Substitutions in a two-helix minibinder against an AB hydrolase-1 domain

The starting design was a 63-residue, two-helix minibinder modelled against an AB hydrolase-1 domain-containing protein from Rhodospirillales. All structures and binding outcomes here were computed, and none was measured.

Target sequence: MRILLVHGWGYGPDIWNSVIPQLDPEIECTIADLGFSGTMKLPTGHYDIAVGHSMGLLWLLSKEKVSWDKLVSINGFTKFSASDDFPQGVSARVLERMIRKIPHSAQGVLKSFHAQCDPLGIVPFKSLANLDEERMIWGLEFLRDMDLRNKYDPSNTLVLAEKDDLVITQEMTSALFQESEIRWVEGKGHLVPLSAPNVCYEIIERAISE

Starting binder: SDEIKAIRKNFMKEIRALQKSAIEARKKAAASGDGDEADDEEDEILDELFSLFEDFIDELQSS

The two are predicted to dock like this:
């Protein structure tokens, strides 16, 4: 059993630190690093299960050299930015404002984004050393520009979402995953792998058993 | 701690109301074909979102 796990923007591989120990130790976990704090690991190949948190789902869908039998979305999306046919999305103006701020205070942008991700204060903000501003800007441009709604297969995709998520709103999730059964949690925010790691384990176990 | 919890809860409520309003403004723009007036309405809502977010951070620091 081979599982690939991919974190979202402004976070790193350590988002999985409370999830992976719950899995069978014989499972081979590969953990991507999208390069926001000085290291990068962009896996390729075939996996039994691919797991994306937030932008990590969009990243998986964008990669021709990565394949899976089953996909798990945790606070994920197939398109982030709003458009005429996706009014529920995040305005490109929000992303463009963040891009302009990165050269002035990348740590400040992360702190502000974390406050939106965790409005209830469940997960303490931890500043990152060695921020890679170019990768952070790349990530925001990737979120602004990519539309991969035609790339996901609802027949092999499991969806875990959070009703009060201020980043990926209930409206966004409902619009993007209309053909999927959505497992909803409440009061956990955008960082479900940190705020509710047991629920992440449960949906991964479901992907294993089905 | 109770004051901080109230600040966080109020922030969530106000952000969600503005997010819903932004979606409705965007739907109106798509339906009407008059992008200029609807873009102005959305821009005002986004300016409120940015301001609300800055006030939230300031309130957390000052409490």
């Amino acid at each position: 059993m081979r599982i690939l796990l991919v974190h979202g923007w402004g976070y790193g591989p350590d988002i999985w630190n409370s999830v992976i120990p719950q899995l069978d130790p014989e499972i081979e976990c590969t953990i991507a690093d999208l390069g926001f704090s000085g290291t990068m690991k962009l896996p390729t190949g075939h996996y039994d299960i691919a797991v994306g948190h937030s932008m990590g789902l969009l990243w998986l869908l964008s990669k021709e050299k990565v394949s899976w039998d089953k996909l798990v979305s945790i606070n994920g999306f197939t398109k982030f930015s709003a458009s005429d046919d996706f009014p529920q999305g995040v305005s490109a103006r929000v992303l463009e404002r963040m891009i302009r701020k990165i050269p002035h205070s990348a740590q400040g942008v992360l702190k502000s984004f974390h406050a939106q991700c965790d409005p209830l204060g469940i997960v303490p903000f931890k500043s990152l050393a060695n921020l890679d501003e170019e990768r952070m800007i790349w990530g925001l441009e990737f979120l602004r520009d990519m539309d991969l709604r035609n790339k996901y297969d609802p027949s092999n995709t499991l969806v875990l979402a959070e009703k009060d998520d201020l980043v990926i709103t209930q409206e966004m999730t409902s619009a993007l995953f209309q053909e999927s059964e959505i497992r909803w949690v409440e009061g956990k925010g955008h960082l479900v792998p940190l705020s509710a790691p047991n629920v992440c384990y449960e949906i991964i176990e479901r992907a294993i058993s089905e | 701690s109770d004051e901080i919890k109230a600040i966080r809860k109020n922030f969530m409520k106000e952000i969600r109301a503005l997010q819903k309003s932004a979606i409705e403004a965007r739907k109106k723009a798509a339906a009407s074909g008059d992008g200029d007036e609807a873009d102005d309405e959305e821009d005002e809502i986004l300016d409120e979102l940015f301001s609300l977010f800055e006030d939230f951070i300031d309130e957390l620091q000052s409490s």

Residues numbered above 63 belong to the target, and every substitution was in the binder. The first helix lay across target loops. R8, F11 and M12 gathered around target P119, while I15, R16 and Q19 met L166, and I23, R26 and K27 reached P87. The second helix faced mainly helical parts of the target. D43 and D47 formed salt bridges with R93, and E54 with R97. F50 rested against R93, V94 and R97, and F53 against S112 and Q116. Each candidate was built on the current lead, initially this design, and compared with it.

The first candidate, R26F with F50K, was predicted to bind far worse. F26 still lay against target P87, but a phenyl ring cannot supply arginine's hydrogen bonds to the backbone of P87 and G89. K50 lost the packing around V94 and made no lasting contact, perhaps because nearby R93 and R97 repelled its positive charge. The salt bridges from D47 and E54 also disappeared.

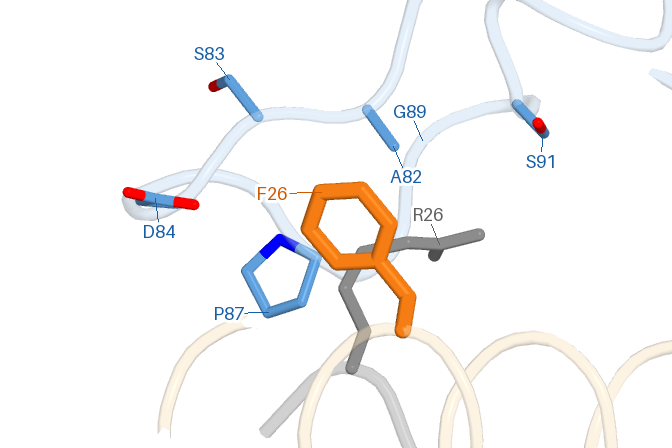
R26F is shown with target A82, S83, P87 and G89, with the old side chain in gray, the new one in orange and target residues in blue. Throughout, dashed lines are the polar contacts of just the one model drawn; the text follows the consensus of the predictions, so the two can differ.

Q19N with R26I was much less likely to bind, by the model. Q19 had hydrogen-bonded to the backbone of target L166, and R26 to the P87 loop. Asparagine has a shorter reach and isoleucine has no polar group, so both links may have suffered. The complex could not be placed reliably, which left this explanation untested.

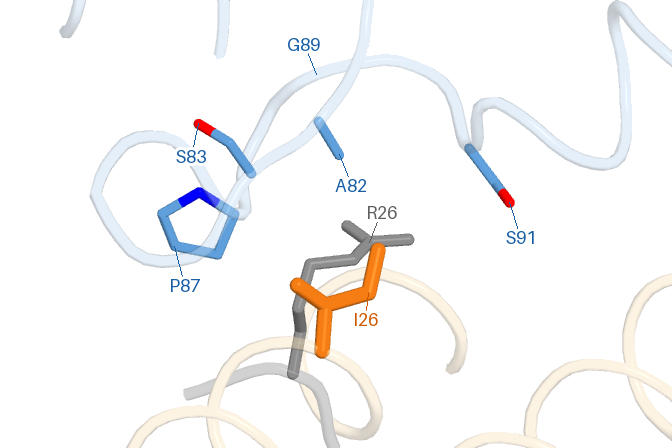
R26I is shown with target A82, P87 and G89.

Together, E54Y and F56W were predicted to destabilize the complex. Y54 exchanged a salt bridge with target R97 for a hydrogen bond to K101, removing a negative charge from beside a basic surface. The larger W56 only grazed P119, much as F56 had. R8 and F11 also lost packing on that proline, so the extra bulk apparently brought no better fit.

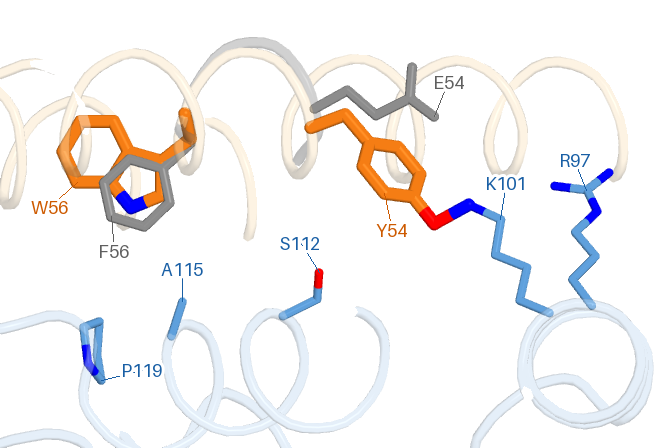
E54Y and F56W are shown with target R97, K101, A115 and P119.

I23K with F50D left predicted binding about the same. K23 gave up packing on target P87 and Q88 and formed a salt bridge with E171, which R16 released. D50 replaced aromatic packing with salt bridges to R97 and K101. Complementary charges plausibly compensated for the lost nonpolar contact. The starting design remained the current lead.

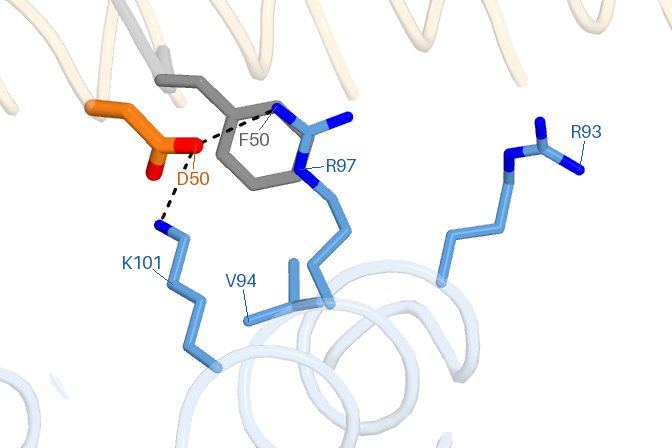
F50D is shown with target R93, V94, R97 and K101.

The candidate carrying F53T and I57L was predicted to bind better. T53 kept the contact with target S112 and hydrogen-bonded to Q116, where phenylalanine had only packed. I57 had scarcely reached A115, whereas L57, branching farther from the backbone, settled against K111 and A115. D39 also engaged R93 as D43 and D47 lost bonds to it. The individual contributions were not separated, and both substitutions were carried into the new current lead.

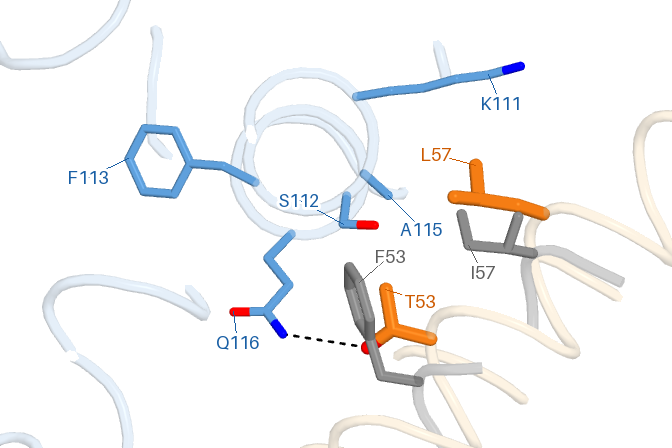
F53T and I57L are shown with target K111, S112, A115 and Q116.

By the model, F50Y with L57Y was less likely to bind. Y50 gained a hydrogen bond to target K101 but left the nonpolar V94. Y57 kept K111 and lost A115, suggesting that a large ring fitted that spot less well than leucine. The salt bridge from D39 to R93 was lost too.

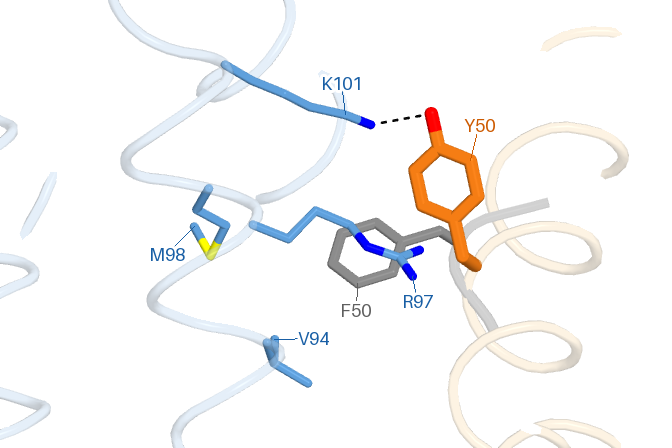
F50Y is shown with target V94, R97, M98 and K101.

Combining D39E and F56V was predicted to weaken binding. D39 had held target R93 through packing, a salt bridge and a backbone hydrogen bond, but the longer E39 hardly met it. F56 had rested on A115 in the current lead, and valine seemed too short to replace that contact. Either loss could have mattered.

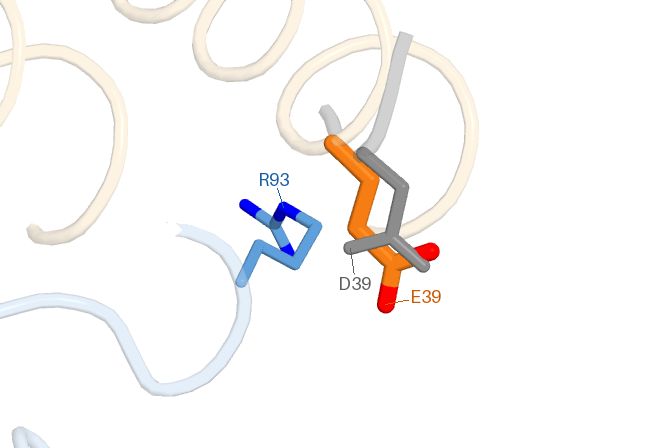
D39E is shown with target R93.

F11Y and F56L made no appreciable difference to predicted binding. Y11 lost phenylalanine's contact with target P119, while L56 moved from A115 onto P119 and L60 picked up A115. The nonpolar side chains appeared to share this patch, with one covering what another vacated. Neither substitution was kept.

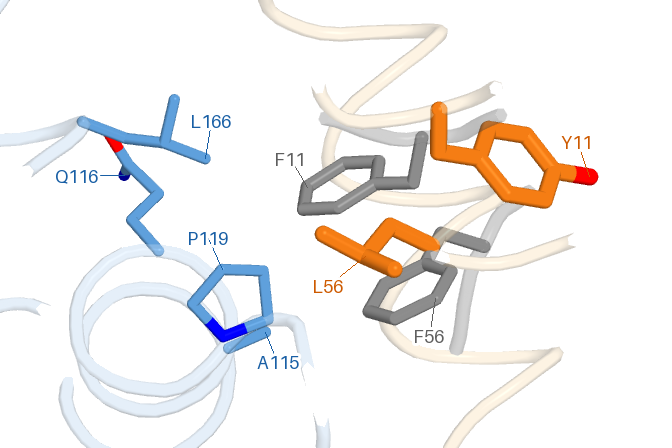
F56L and F11Y are shown with target A115, Q116, P119 and L166.

Paired with L57I, F50Y was about as likely to bind as the current lead, by the model. Y50 again traded target V94 for K101, and I57 packed against K111, S112 and A115. This candidate differed from the F50Y and L57Y candidate only at position 57, so in that background the model favored isoleucine over tyrosine, probably because it retained A115.

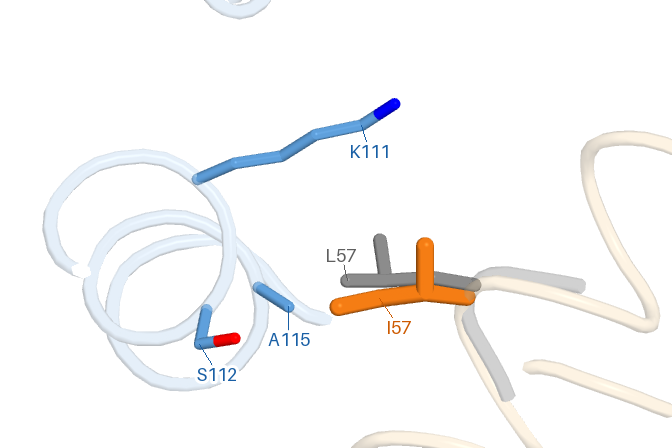
L57I is shown with target K111, S112 and A115.

Lengthening two acidic side chains, D39E and D47E, left the predicted stability essentially unchanged. This time E39 kept the packing and salt bridge with target R93, though not the backbone hydrogen bond. E47 lost its salt bridge to R97, but E54 supplied one. Glutamate at 39 could therefore be tolerated, which hinted that F56V had contributed to the earlier decline.

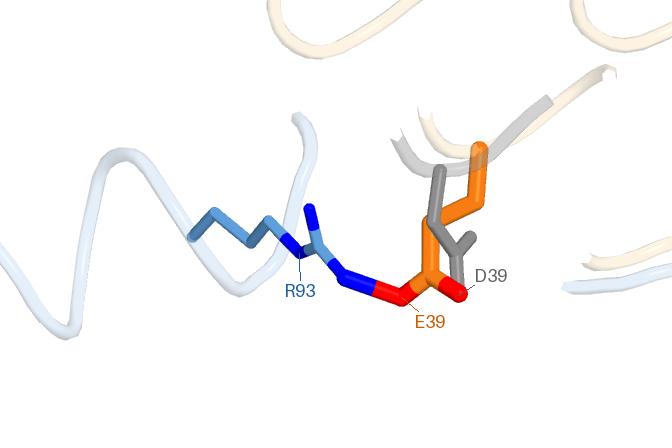
D39E is shown with target R93.

R26M with D47E was predicted to bind about equally well. M26 retained packing on target P87 while losing A82 and the backbone hydrogen bonds. E47 preserved the salt bridge to R97, and A30 came against D84. Arginine's hydrogen bonds were thus dispensable in this setting, where a flexible, unbranched side chain seemed an adequate replacement.

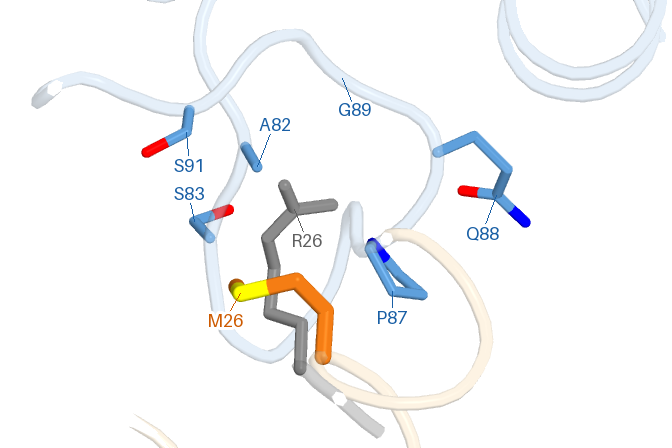
R26M is shown with target A82, P87 and G89.

A30V and L46I were jointly predicted to stabilize the complex. Alanine had only brushed target D84, and the larger valine packed against it, extending the first helix's contact with that loop. I46 met R93 and V94 just as leucine had, so the contacts did not reveal its contribution. Although R16 lost T169 and R26 lost its hydrogen bond to G89, this candidate became the current lead, with both substitutions retained.

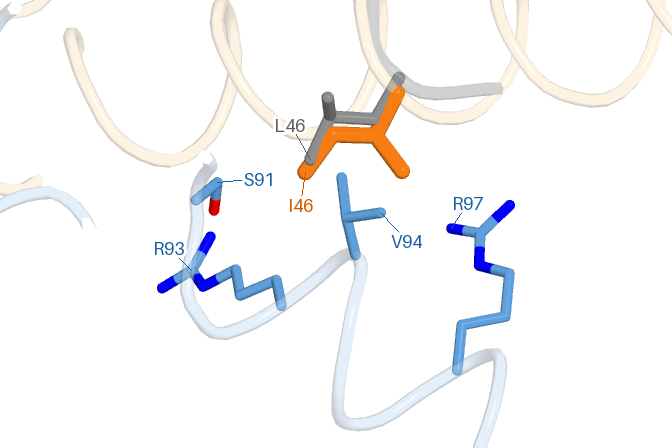
L46I is shown with target S91, R93, V94 and R97.

For I23V with K28E, the model indicated little change in binding. The shorter V23 kept target Q88 but no longer reached E171, while R16 regained T169. Position 28 had no persistent target contact with either charge, which probably explains why the reversal was tolerated.

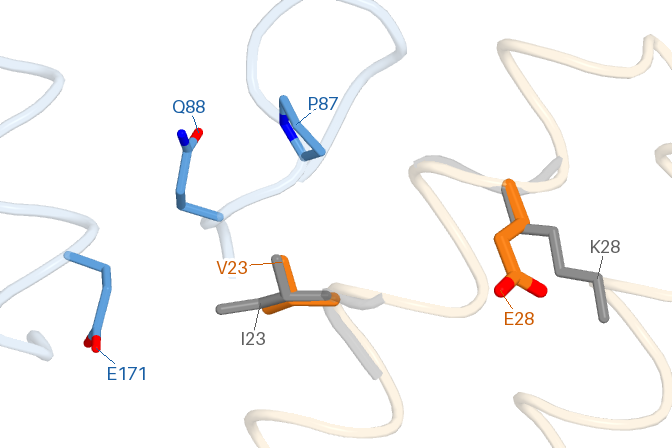
I23V and K28E are shown with target P87, Q88 and E171.

M12L with D39Q was neither more nor less likely to bind, by the model. L12 stayed on target P119 and exchanged L120 for D164 and L166. Neutral Q39 still packed on R93 but lost the salt bridge and backbone hydrogen bond. A negative charge at 39 appeared optional here, perhaps because D43 also paired with R93.

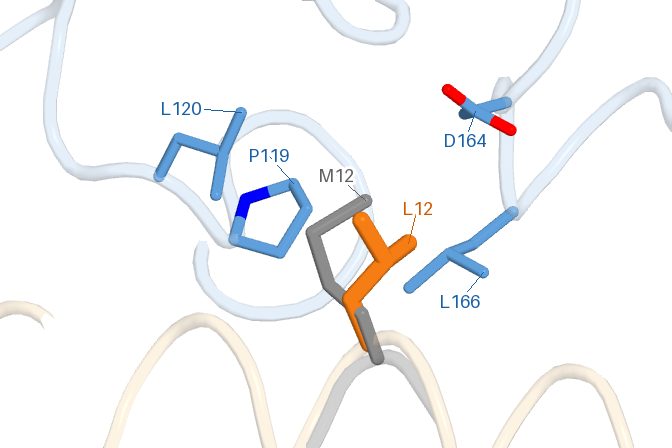
M12L is shown with target P119, L120, D164 and L166.

Bringing I23V and D39Q together also left predicted binding roughly level. V23 lay against target P87 and Q88 in place of Q88 and E171, and Q39 again offered R93 only packing. R26 recovered its hydrogen bond to G89, which may have offset some of the losses.

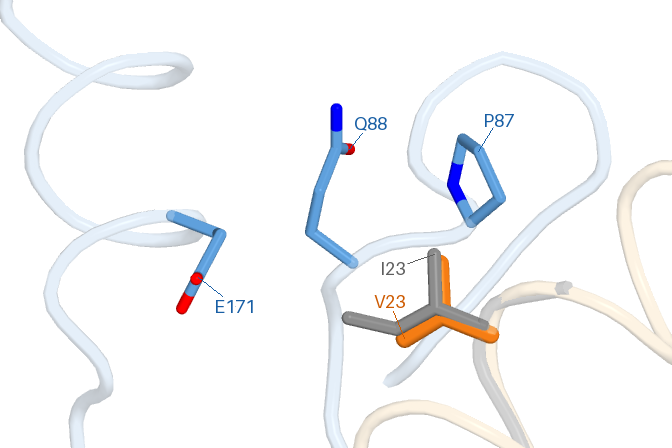
I23V is shown with target P87, Q88 and E171.

F11T with F50Y was predicted to destabilize the complex greatly. Small, polar T11 lost target P119. Y50 hydrogen-bonded to K101 but gave up V94 and M98, and D39 lost its hold on R93. Both F50Y and loss of the contact at 11 had been tolerated in other candidates. Weakening both helices' nonpolar contacts at once may have been too costly, or threonine may have supported the binder's own helical packing poorly.

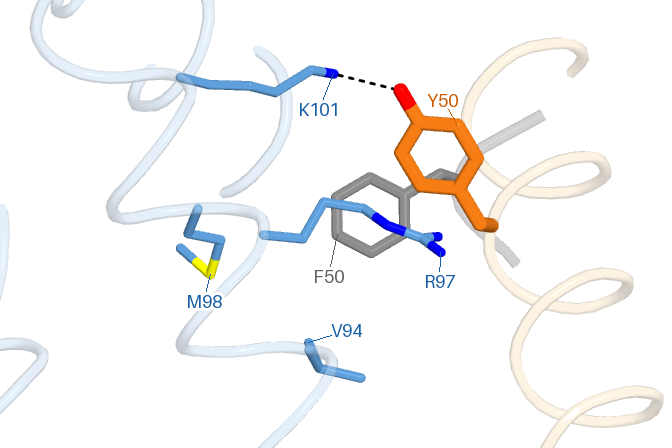
F50Y is shown with target V94, R97, M98 and K101.

Predicted binding held steady with I23V and Q61A. V23 again retained target Q88 and lost E171, while neither glutamine nor alanine at 61 made sustained contact. Across its different pairings, valine at 23 appeared acceptable but offered no clear advantage, and the current lead stayed in place.

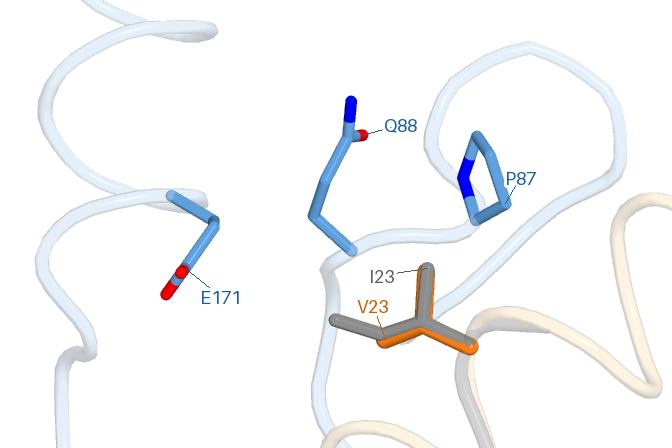
I23V is shown with target P87, Q88 and E171.

The combination of Q19K and F50L was predicted to bind worse. K19 preserved the hydrogen bond to the backbone of target L166, added one to Q116, and packed on L166 and T169. L50, however, only skimmed R97, where phenylalanine had covered V94, R97, M98 and K101. That lost packing was the likelier cause, although burying a charge at 19 could also have carried a cost.

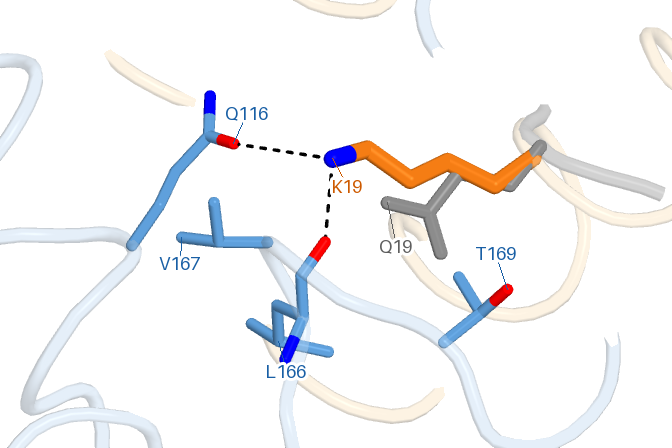
Q19K is shown with target Q116, L166 and T169.

The best design overall carried A30V, L46I, F53T and I57L. It was predicted to bind better than the starting design, and its interface was modelled with confidence.

Final binder: SDEIKAIRKNFMKEIRALQKSAIEARKKAVASGDGDEADDEEDEIIDELFSLTEDFLDELQSS

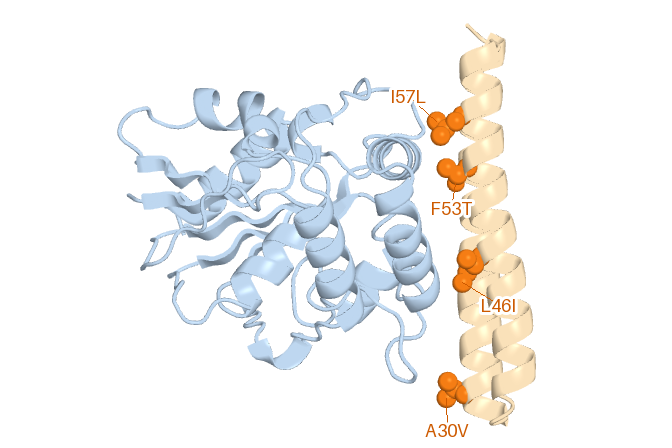
The final complex is shown with the target in pale blue, the binder in pale orange and the side chains that differ from the start as orange spheres.

On the first helix, the predictions favored nonpolar side chains at 11, 12 and 15 against target P119, L120 and L166, with R8 and Q19 hydrogen-bonding to the loop backbones. Farther along, they favored a long, flexible arginine or methionine at 26 beside P87, and valine at 30 against D84 as part of an improving pair. Positions 23, 28 and 61 tolerated the changes tried.

On the second helix, the predictions favored acidic residues facing target R93 and R97, although the exact pairings could shift. They favored aliphatic packing at 46 and phenylalanine at 50 over V94 and its basic neighbors. Aspartate at 50 was tolerated in one pairing, and tyrosine only in some settings. The preferred arrangement near S112, A115 and Q116 combined a small hydrogen-bonding threonine at 53, phenylalanine or leucine at 56, and leucine or isoleucine at 57.

The predictions argued against tyrosine at 57. They also suggested avoiding threonine at 11, phenylalanine or isoleucine at 26, lysine or leucine at 50, and valine or tryptophan at 56, though each of these was seen only alongside another substitution that may have shared the blame.